# Nanobody mutations at the surface of a cyanobacterial sensory transduction regulator

The target was a bacterial sensory transduction regulator from Cyanophyceae, possibly a single domain of the full protein. Its binding site was a largely hydrophobic patch formed by helices and strands, bordered by charged side chains and an acidic loop.

Target sequence: MATVQNFDRSVIESYLTNRGLRFQRDDDGDFVVQFPYQEELGCEVILVFCAEGPQEDVYSVRLISNKRIPKEEWERVMSLCNDWNKEKRFPKAFLDIRITAEETLAIIVLEQHLHLKPGVHQDLFDDWTDIMVSGGFQFWMWVHKQHGL

Starting nanobody sequence: QVQLVESGGGVVQTGDSLMLSCTVSGHTSNVKVMGWFRQTPRKQREFVAAIMVSWNVAIYGNSVKGRFTVSRDNAKNMVYLRMNSLKPEDTAVYFCAVSEHLSTNVALEDIYRYWGQGTQVTVSS

Computed backbone of the complex, before any changes:
Amino acid sequence: MATVQNFDRSVIESYLTNRGLRFQRDDDGDFVVQFPYQEELGCEVILVFCAEGPQEDVYSVRLISNKRIPKEEWERVMSLCNDWNKEKRFPKAFLDIRITAEETLAIIVLEQHLHLKPGVHQDLFDDWTDIMVSGGFQFWMWVHKQHGL
Amino acid sequence: QVQLVESGGGVVQTGDSLMLSCTVSGHTSNVKVMGWFRQTPRKQREFVAAIMVSWNVAIYGNSVKGRFTVSRDNAKNMVYLRMNSLKPEDTAVYFCAVSEHLSTNVALEDIYRYWGQGTQVTVSS
Repeated sequence: MATVQNFDRSVIESYLTNRGLRFQRDDDGDFVVQFPYQEELGCEVILVFCAEGPQEDVYSVRLISNKRIPKEEWERVMSLCNDWNKEKRFPKAFLDIRITAEETLAIIVLEQHLHLKPGVHQDLFDDWTDIMVSGGFQFWMWVHKQHGL
Repeated sequence: QVQLVESGGGVVQTGDSLMLSCTVSGHTSNVKVMGWFRQTPRKQREFVAAIMVSWNVAIYGNSVKGRFTVSRDNAKNMVYLRMNSLKPEDTAVYFCAVSEHLSTNVALEDIYRYWGQGTQVTVSS
């Protein structure tokens, strides 16, 4: 019988292990699952599952890819992300552009946050996570197949 | 304990379409991946398609992309393989398979615990 429990990284780990997914932990303690190139997506996808915030009580799911967006595509990609965010309830999509003296890097980010300071039931956590991951994959399938990215 | 029964195989002509079905029964609540494989006498078993149930993500083998579609019906515990533009090279015994674990590589036979008996598809010239 599942009960409400405090959110921490063990809740994330339970999601991943119950599904049989192998994962790595990065230096921040985030859970990383890497998918190889998939023709249906046109890219490699990296899933990142995080406990964030000063009290580590904000759960974050992030899908990123190895695809870098060239500058001539930025306006088109930002428009596609806006179309997605207008049409879909989640996850949010945006083009993350980082400019330094040495380089410009632009990648599409799919992410969603859930504030879990009060705690969470594992079944709710699992369902919410499945929905966010499914949505992120839907974004990449959509943009690749219908918009050539 | 999961049982799989394929149906819909048969003899068709080059260019035809055919839909295979797989009925999944037993303890189905833990099913995470539903896949299709095929076997010819002279080749190793080949990955055809799979769907990751929790995320509703379909993955295809290179030889069938654009021609085959995998889908499922949650209410009936069924998975389908719609095969369009069939070629003689598609002639094989087609197997349905199920994994109770997600995987980043659903083409690997080793992740699938339960297998059906197979259904023959023969594509004539």

Residues were numbered sequentially along each chain, without an antibody numbering scheme. All structures and outcomes came from computed models and an assessment of their interfaces, and none was measured.

In the starting model, binder Trp55 in CDR2 lay among target Leu21, Phe35, Leu47, Val133 and Phe137 and hydrogen-bonded to target Tyr15 and Asp130. CDR3 met target Arg19, Gly20, Leu21 and Phe35, and CDR1 also reached Arg19. Binder Ile59, Tyr60 and Lys65 lined the target loop from Gln38 to Glu40. Each design was made from, and compared with, the best one so far, called the incumbent.

## CDR2 and CDR3 around target Phe35 and Arg19

The first design changed binder valine 57 to serine and threonine 104 to phenylalanine. Val57 had rested on target Phe137, and Thr104 on target Phe35. The pair was predicted to destabilize the complex greatly, and no reliable binding pose emerged. Lost hydrophobic contact at 57 or crowding at 104 could have been responsible, but the effects could not be separated.

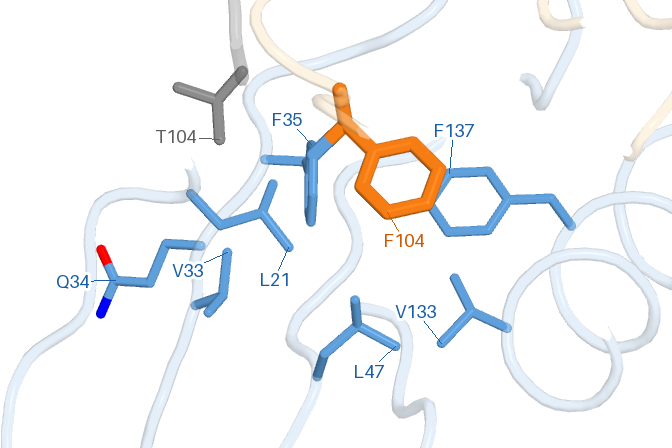
Threonine 104 to phenylalanine is shown near target Val33, Gln34 and Phe35, with the old side chain gray, the new one orange and target residues blue. Only one of the repeated predictions is pictured each time, with dashes for its possible hydrogen bonds; a bond that most other predictions lack is treated as absent in the text.

Another design combined methionine 52 to leucine with serine 54 to proline. Binder Met52 had contacted target Phe35, while Ser54 had only grazed target Arg19 and Asp130. These mutations were predicted to destabilize the complex severely. The nanobody could not be placed with confidence, and this design alone did not show which mutation mattered.

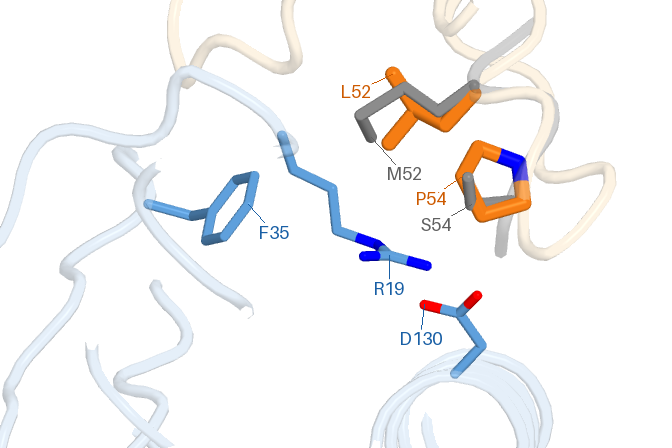
Methionine 52 to leucine and serine 54 to proline are laid onto the earlier pose beside target Arg19, Phe35 and Asp130.

Valine 57 to leucine lengthened the binder side chain facing target Phe137. It was predicted to stabilize the complex, and the design became the incumbent. Leu57 kept that contact and also reached target Phe35 and Met141. Fuller coverage of this nonpolar surface probably outweighed the accompanying loss of the hydrogen bond between binder Trp55 and target Asp130.

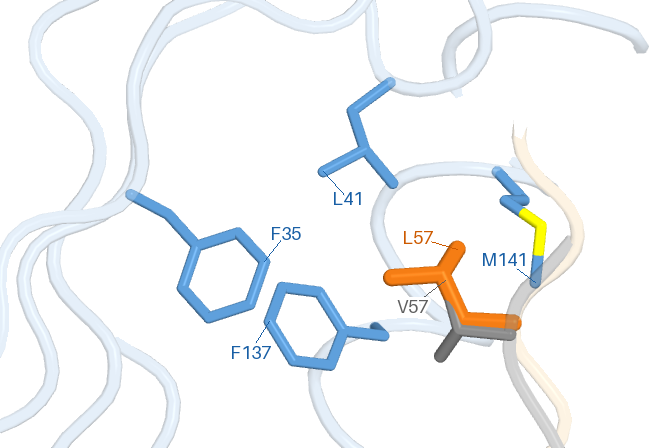
Valine 57 to leucine is shown with target Phe35, Leu41, Phe137 and Met141.

In CDR3, histidine 101 to serine replaced a ring that lay against target Arg19 and Gly20. The mutation was predicted to destabilize the complex. Serine made only faint contact with either residue, suggesting that it was too small to cover this edge of the site.

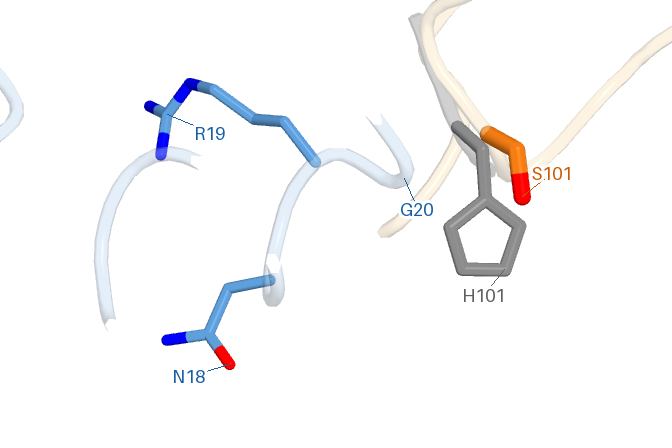
Histidine 101 to serine is shown beside target Asn18, Arg19 and Gly20.

Leucine 57 to tyrosine put an aromatic ring where the binder had touched target Phe35, Phe137 and Met141. A large destabilization was predicted, with no dependable pose. The space that accommodated leucine may have been unable to accept a longer, rigid side chain with a polar tip.

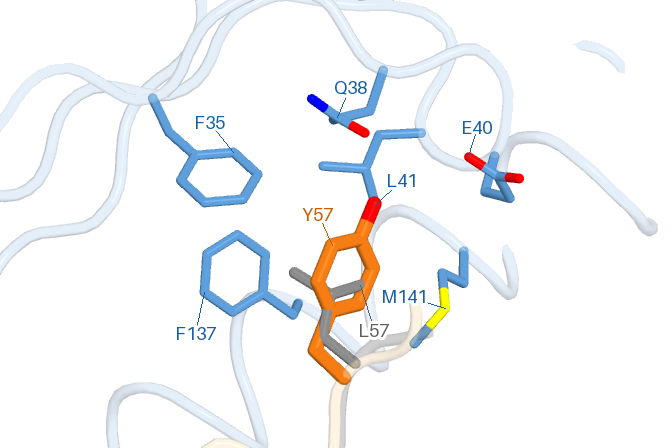
Leucine 57 to tyrosine is shown among target Phe35, Gln38, Glu40, Phe137 and Met141.

Methionine 52 to leucine was then made alone, again altering a binder contact with target Phe35. It was predicted to destabilize the complex strongly and left the binding orientation uncertain. Because both residues are hydrophobic, the position probably depended on methionine's flexible, unbranched shape. This mutation could also have accounted for the earlier result when it was paired with proline.

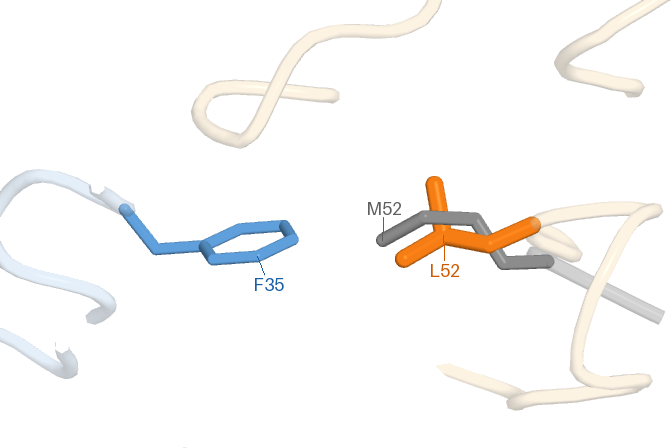
Methionine 52 to leucine is shown against target Phe35.

## The hydrophobic center and its borders

Tryptophan 55 to methionine changed the binder residue at the center of the patch. In the incumbent, Trp55 touched target Leu21, Phe35, Leu47, Val133, Ser134 and Phe137, with a hydrogen bond to Tyr15 and a backbone hydrogen bond to Ser134. The complex was predicted to be greatly destabilized, and no credible pose was found. Methionine presumably could not fill the space of the broad indole ring, and its side chain has no hydrogen-bond donor.

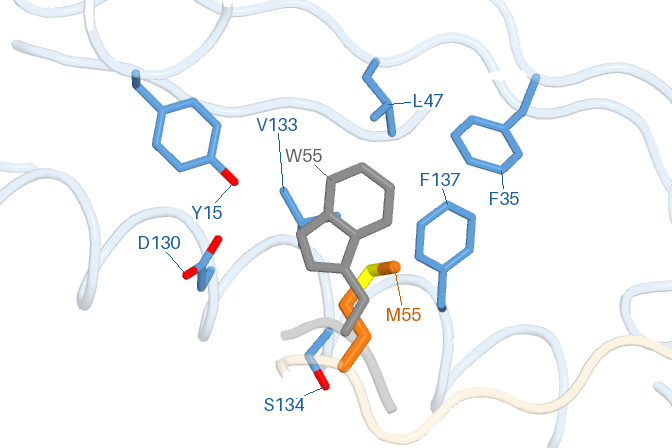
Tryptophan 55 to methionine is laid onto the earlier pose among target Tyr15, Phe35, Leu47, Asp130, Val133 and Phe137.

Threonine 104 to aspartate introduced a charge at a CDR3 position resting on target Phe35. This design was predicted to destabilize the complex, even though Asp104 kept the contact and formed a salt bridge with target Arg22. The cost of shielding a carboxylate from water beside an aromatic ring may have exceeded the gain from the ion pair.

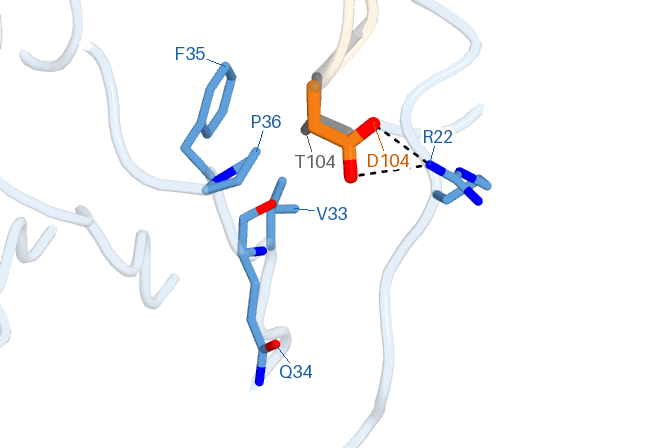
Threonine 104 to aspartate is shown with target Arg22, Val33, Gln34, Phe35 and Pro36.

Serine 54 to phenylalanine enlarged a binder residue that sat against target Asp130 in the incumbent. The prediction was a sharply destabilized complex without a well-defined pose. A bulky nonpolar ring was probably a poor match for the space next to this acidic side chain.

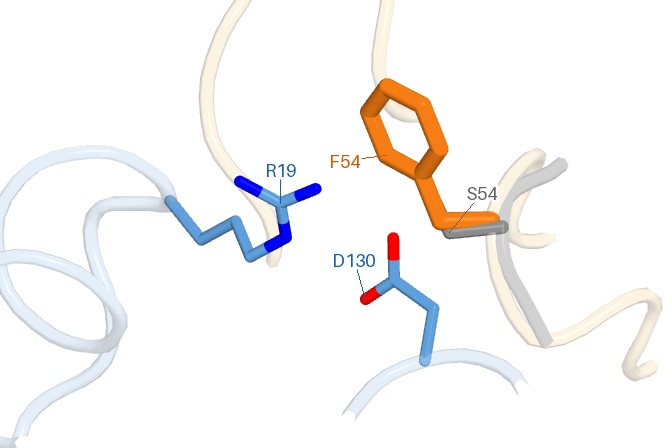
Serine 54 to phenylalanine is shown near target Arg19 and Asp130.

Threonine 104 to isoleucine made the binder's contact with target Phe35 more hydrophobic. It was predicted to destabilize the complex severely, and the model gave no trustworthy contacts. Together with the aspartate design, and less directly the phenylalanine one, this suggested that position 104 suited a small, polar but uncharged residue.

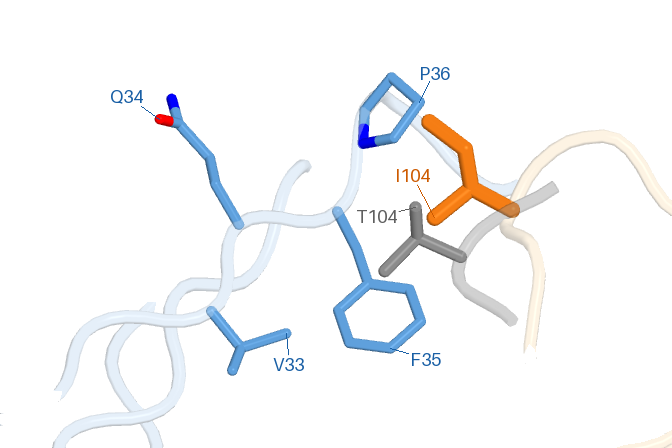
Threonine 104 to isoleucine is shown beside target Val33, Gln34, Phe35 and Pro36.

Serine 103 to arginine altered the neighboring binder residue, which had only brushed target Leu21 and Phe35. The mutation was predicted to destabilize the complex greatly, leaving the pose unresolved. Arginine may have lacked room, or its charge may have been repelled by nearby target Arg22.

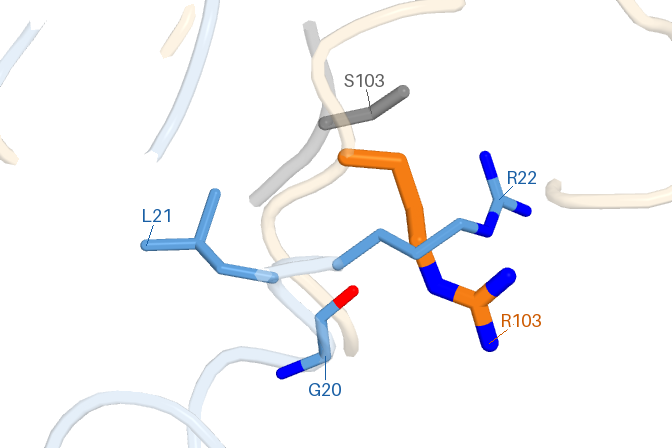
Serine 103 to arginine is shown with target Gly20, Leu21 and Arg22.

Asparagine 56 to aspartate changed a CDR2 residue that made a backbone hydrogen bond with target Gln138. Predicted stability was essentially unchanged, and the incumbent was kept. Asp56 lacked that bond and lightly touched target Ser134 and Met141, while binder Leu102 lost contact with target Leu21. The bond to Gln138 therefore appeared to contribute little.

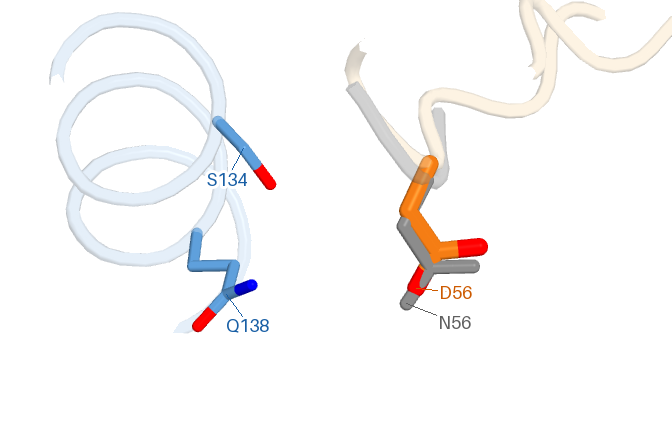
Asparagine 56 to aspartate is shown near target Ser134 and Gln138.

Glutamate 100 to arginine reversed the charge of a CDR3 residue with no persistent target contact. The reversal was predicted to destabilize the complex. Arg100 did not engage the target either, so the contacts did not explain the result.

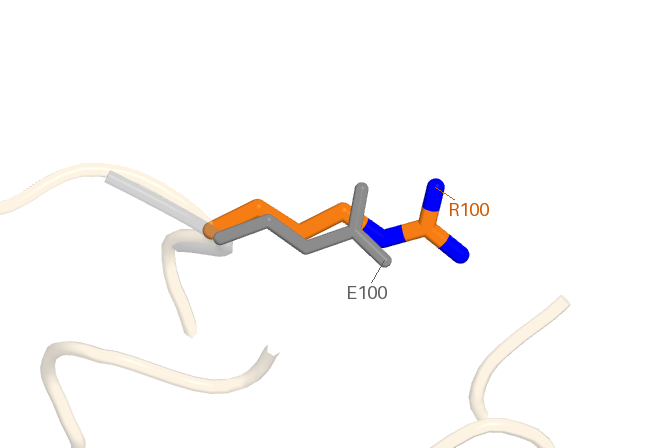
Glutamate 100 to arginine is shown with no target residue close enough to draw.

## Contacts near target Asp130 and Arg19

Serine 54 to proline was next made alone, at the binder position adjoining target Asp130. It was predicted to stabilize the complex greatly, and Pro54 joined Leu57 in the incumbent. Proline itself scarcely contacted Asp130, but binder Trp55 regained its hydrogen bond to that residue. By restricting the backbone, proline probably held CDR2 in a shape that positioned the tryptophan well. The result further implicated Leu52 in the earlier double mutant.

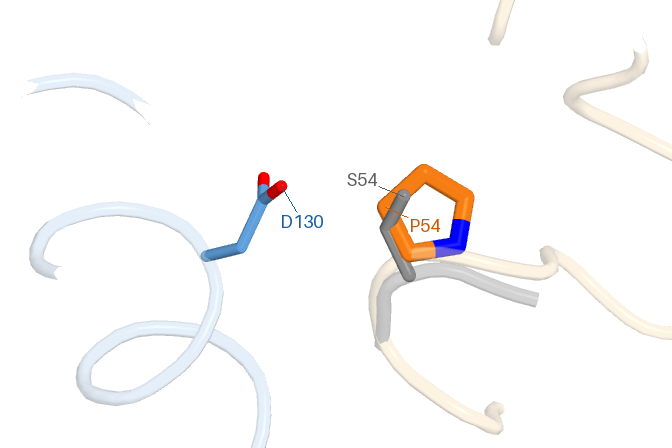
Serine 54 to proline is shown beside target Asp130.

A further design paired proline 54 to asparagine with tryptophan 55 to tyrosine. Binder Pro54 had skimmed target Asp130, while Trp55 had filled the hydrophobic center and bonded to target Tyr15 and Asp130. Together the mutations were predicted to destabilize the complex. Tyr55 kept the bond to Tyr15 and made backbone hydrogen bonds with target Ser134 and Gln138, but no longer reached Phe35, Leu47 or Asp130. Binder Asn54 hydrogen-bonded to target Asp130, binder Asn56 gained a backbone bond to target Gln138, and binder Lys65 formed a salt bridge with target Glu39. These polar gains apparently could not offset the smaller ring, the loss of proline's rigidity, or both.

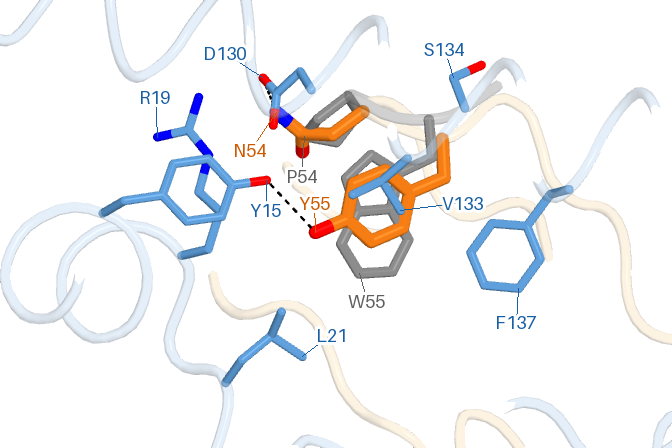
Proline 54 to asparagine and tryptophan 55 to tyrosine are shown with target Tyr15, Leu21, Asp130, Val133, Ser134 and Phe137.

Leucine 102 to serine shortened a CDR3 residue that lay on target Arg19 and Leu21 and shared a backbone-to-backbone hydrogen bond with Arg19. This was predicted to destabilize the complex strongly, and no convincing pose remained. Although serine could in principle make the same backbone bond, leucine's nonpolar packing was probably needed to seat the loop.

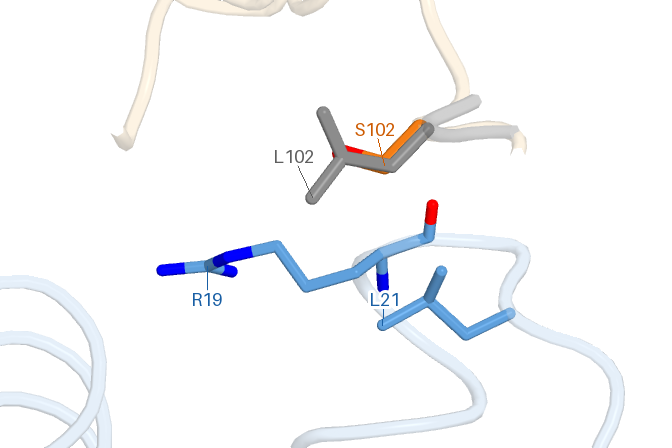
Leucine 102 to serine is shown against target Arg19 and Leu21.

In CDR1, asparagine 30 to aspartate was combined with lysine 32 to methionine. Asn30 had made no lasting target contact, and Lys32 had lain against target Arg19. The pair was predicted to stabilize the complex, and both mutations were carried forward. Met32 retained the Arg19 contact, whereas Asp30 remained without a steady partner. Removing a positive charge beside arginine may have relieved repulsion, and the aspartate may have added longer-range attraction, but neither mutation was tested alone.

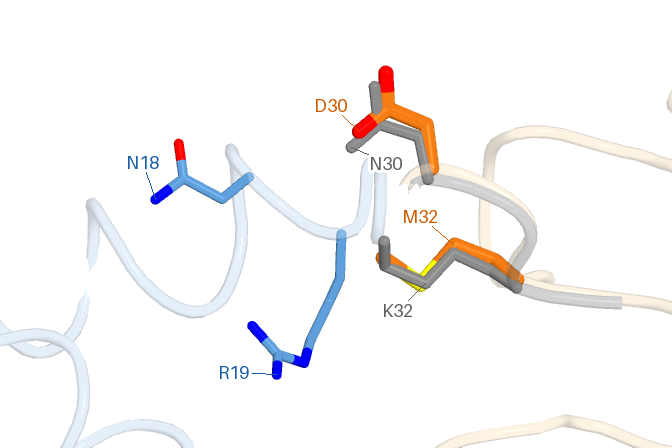
Asparagine 30 to aspartate and lysine 32 to methionine are shown near target Asn18 and Arg19.

## The complete interface

The best design overall carried Asp30, Met32, Pro54 and Leu57. Its interface was modelled with confidence, and its mutations together were predicted to stabilize the complex greatly relative to the start.

Final nanobody sequence: QVQLVESGGGVVQTGDSLMLSCTVSGHTSDVMVMGWFRQTPRKQREFVAAIMVPWNLAIYGNSVKGRFTVSRDNAKNMVYLRMNSLKPEDTAVYFCAVSEHLSTNVALEDIYRYWGQGTQVTVSS

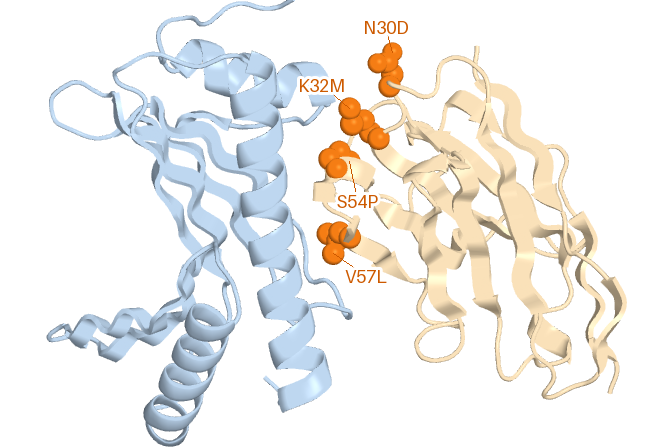
The whole final complex is shown with the target pale blue, the binder pale orange and the side chains that differ from the start as orange spheres.

The predictions favored a binder anchored by tryptophan at 55, spanning the target's hydrophobic center while hydrogen-bonding to Tyr15 and Asp130. Around it they favored a rigid proline at 54, an unbranched methionine at 52 against target Phe35, and a medium-sized aliphatic leucine at 57 against target Phe137 and Met141. In CDR3, the preferred residues were histidine at 101 and leucine at 102 along target Arg19 to Leu21, followed by small, neutral serine and threonine at 103 and 104. Near target Arg19, an uncharged residue at 32 was favored in combination with aspartate at 30. Binder Ile59, Tyr60 and Lys65 continued to line the acidic loop, but were never varied.

The predictions disfavored aromatic bulk at 54 or 57, leucine at 52, arginine at 100 or 103, aspartate or larger nonpolar residues at 104, and smaller side chains at 55, 101 or 102. Overall, they favored closely fitted nonpolar packing, and an added salt bridge or hydrogen bond did not by itself make a design better.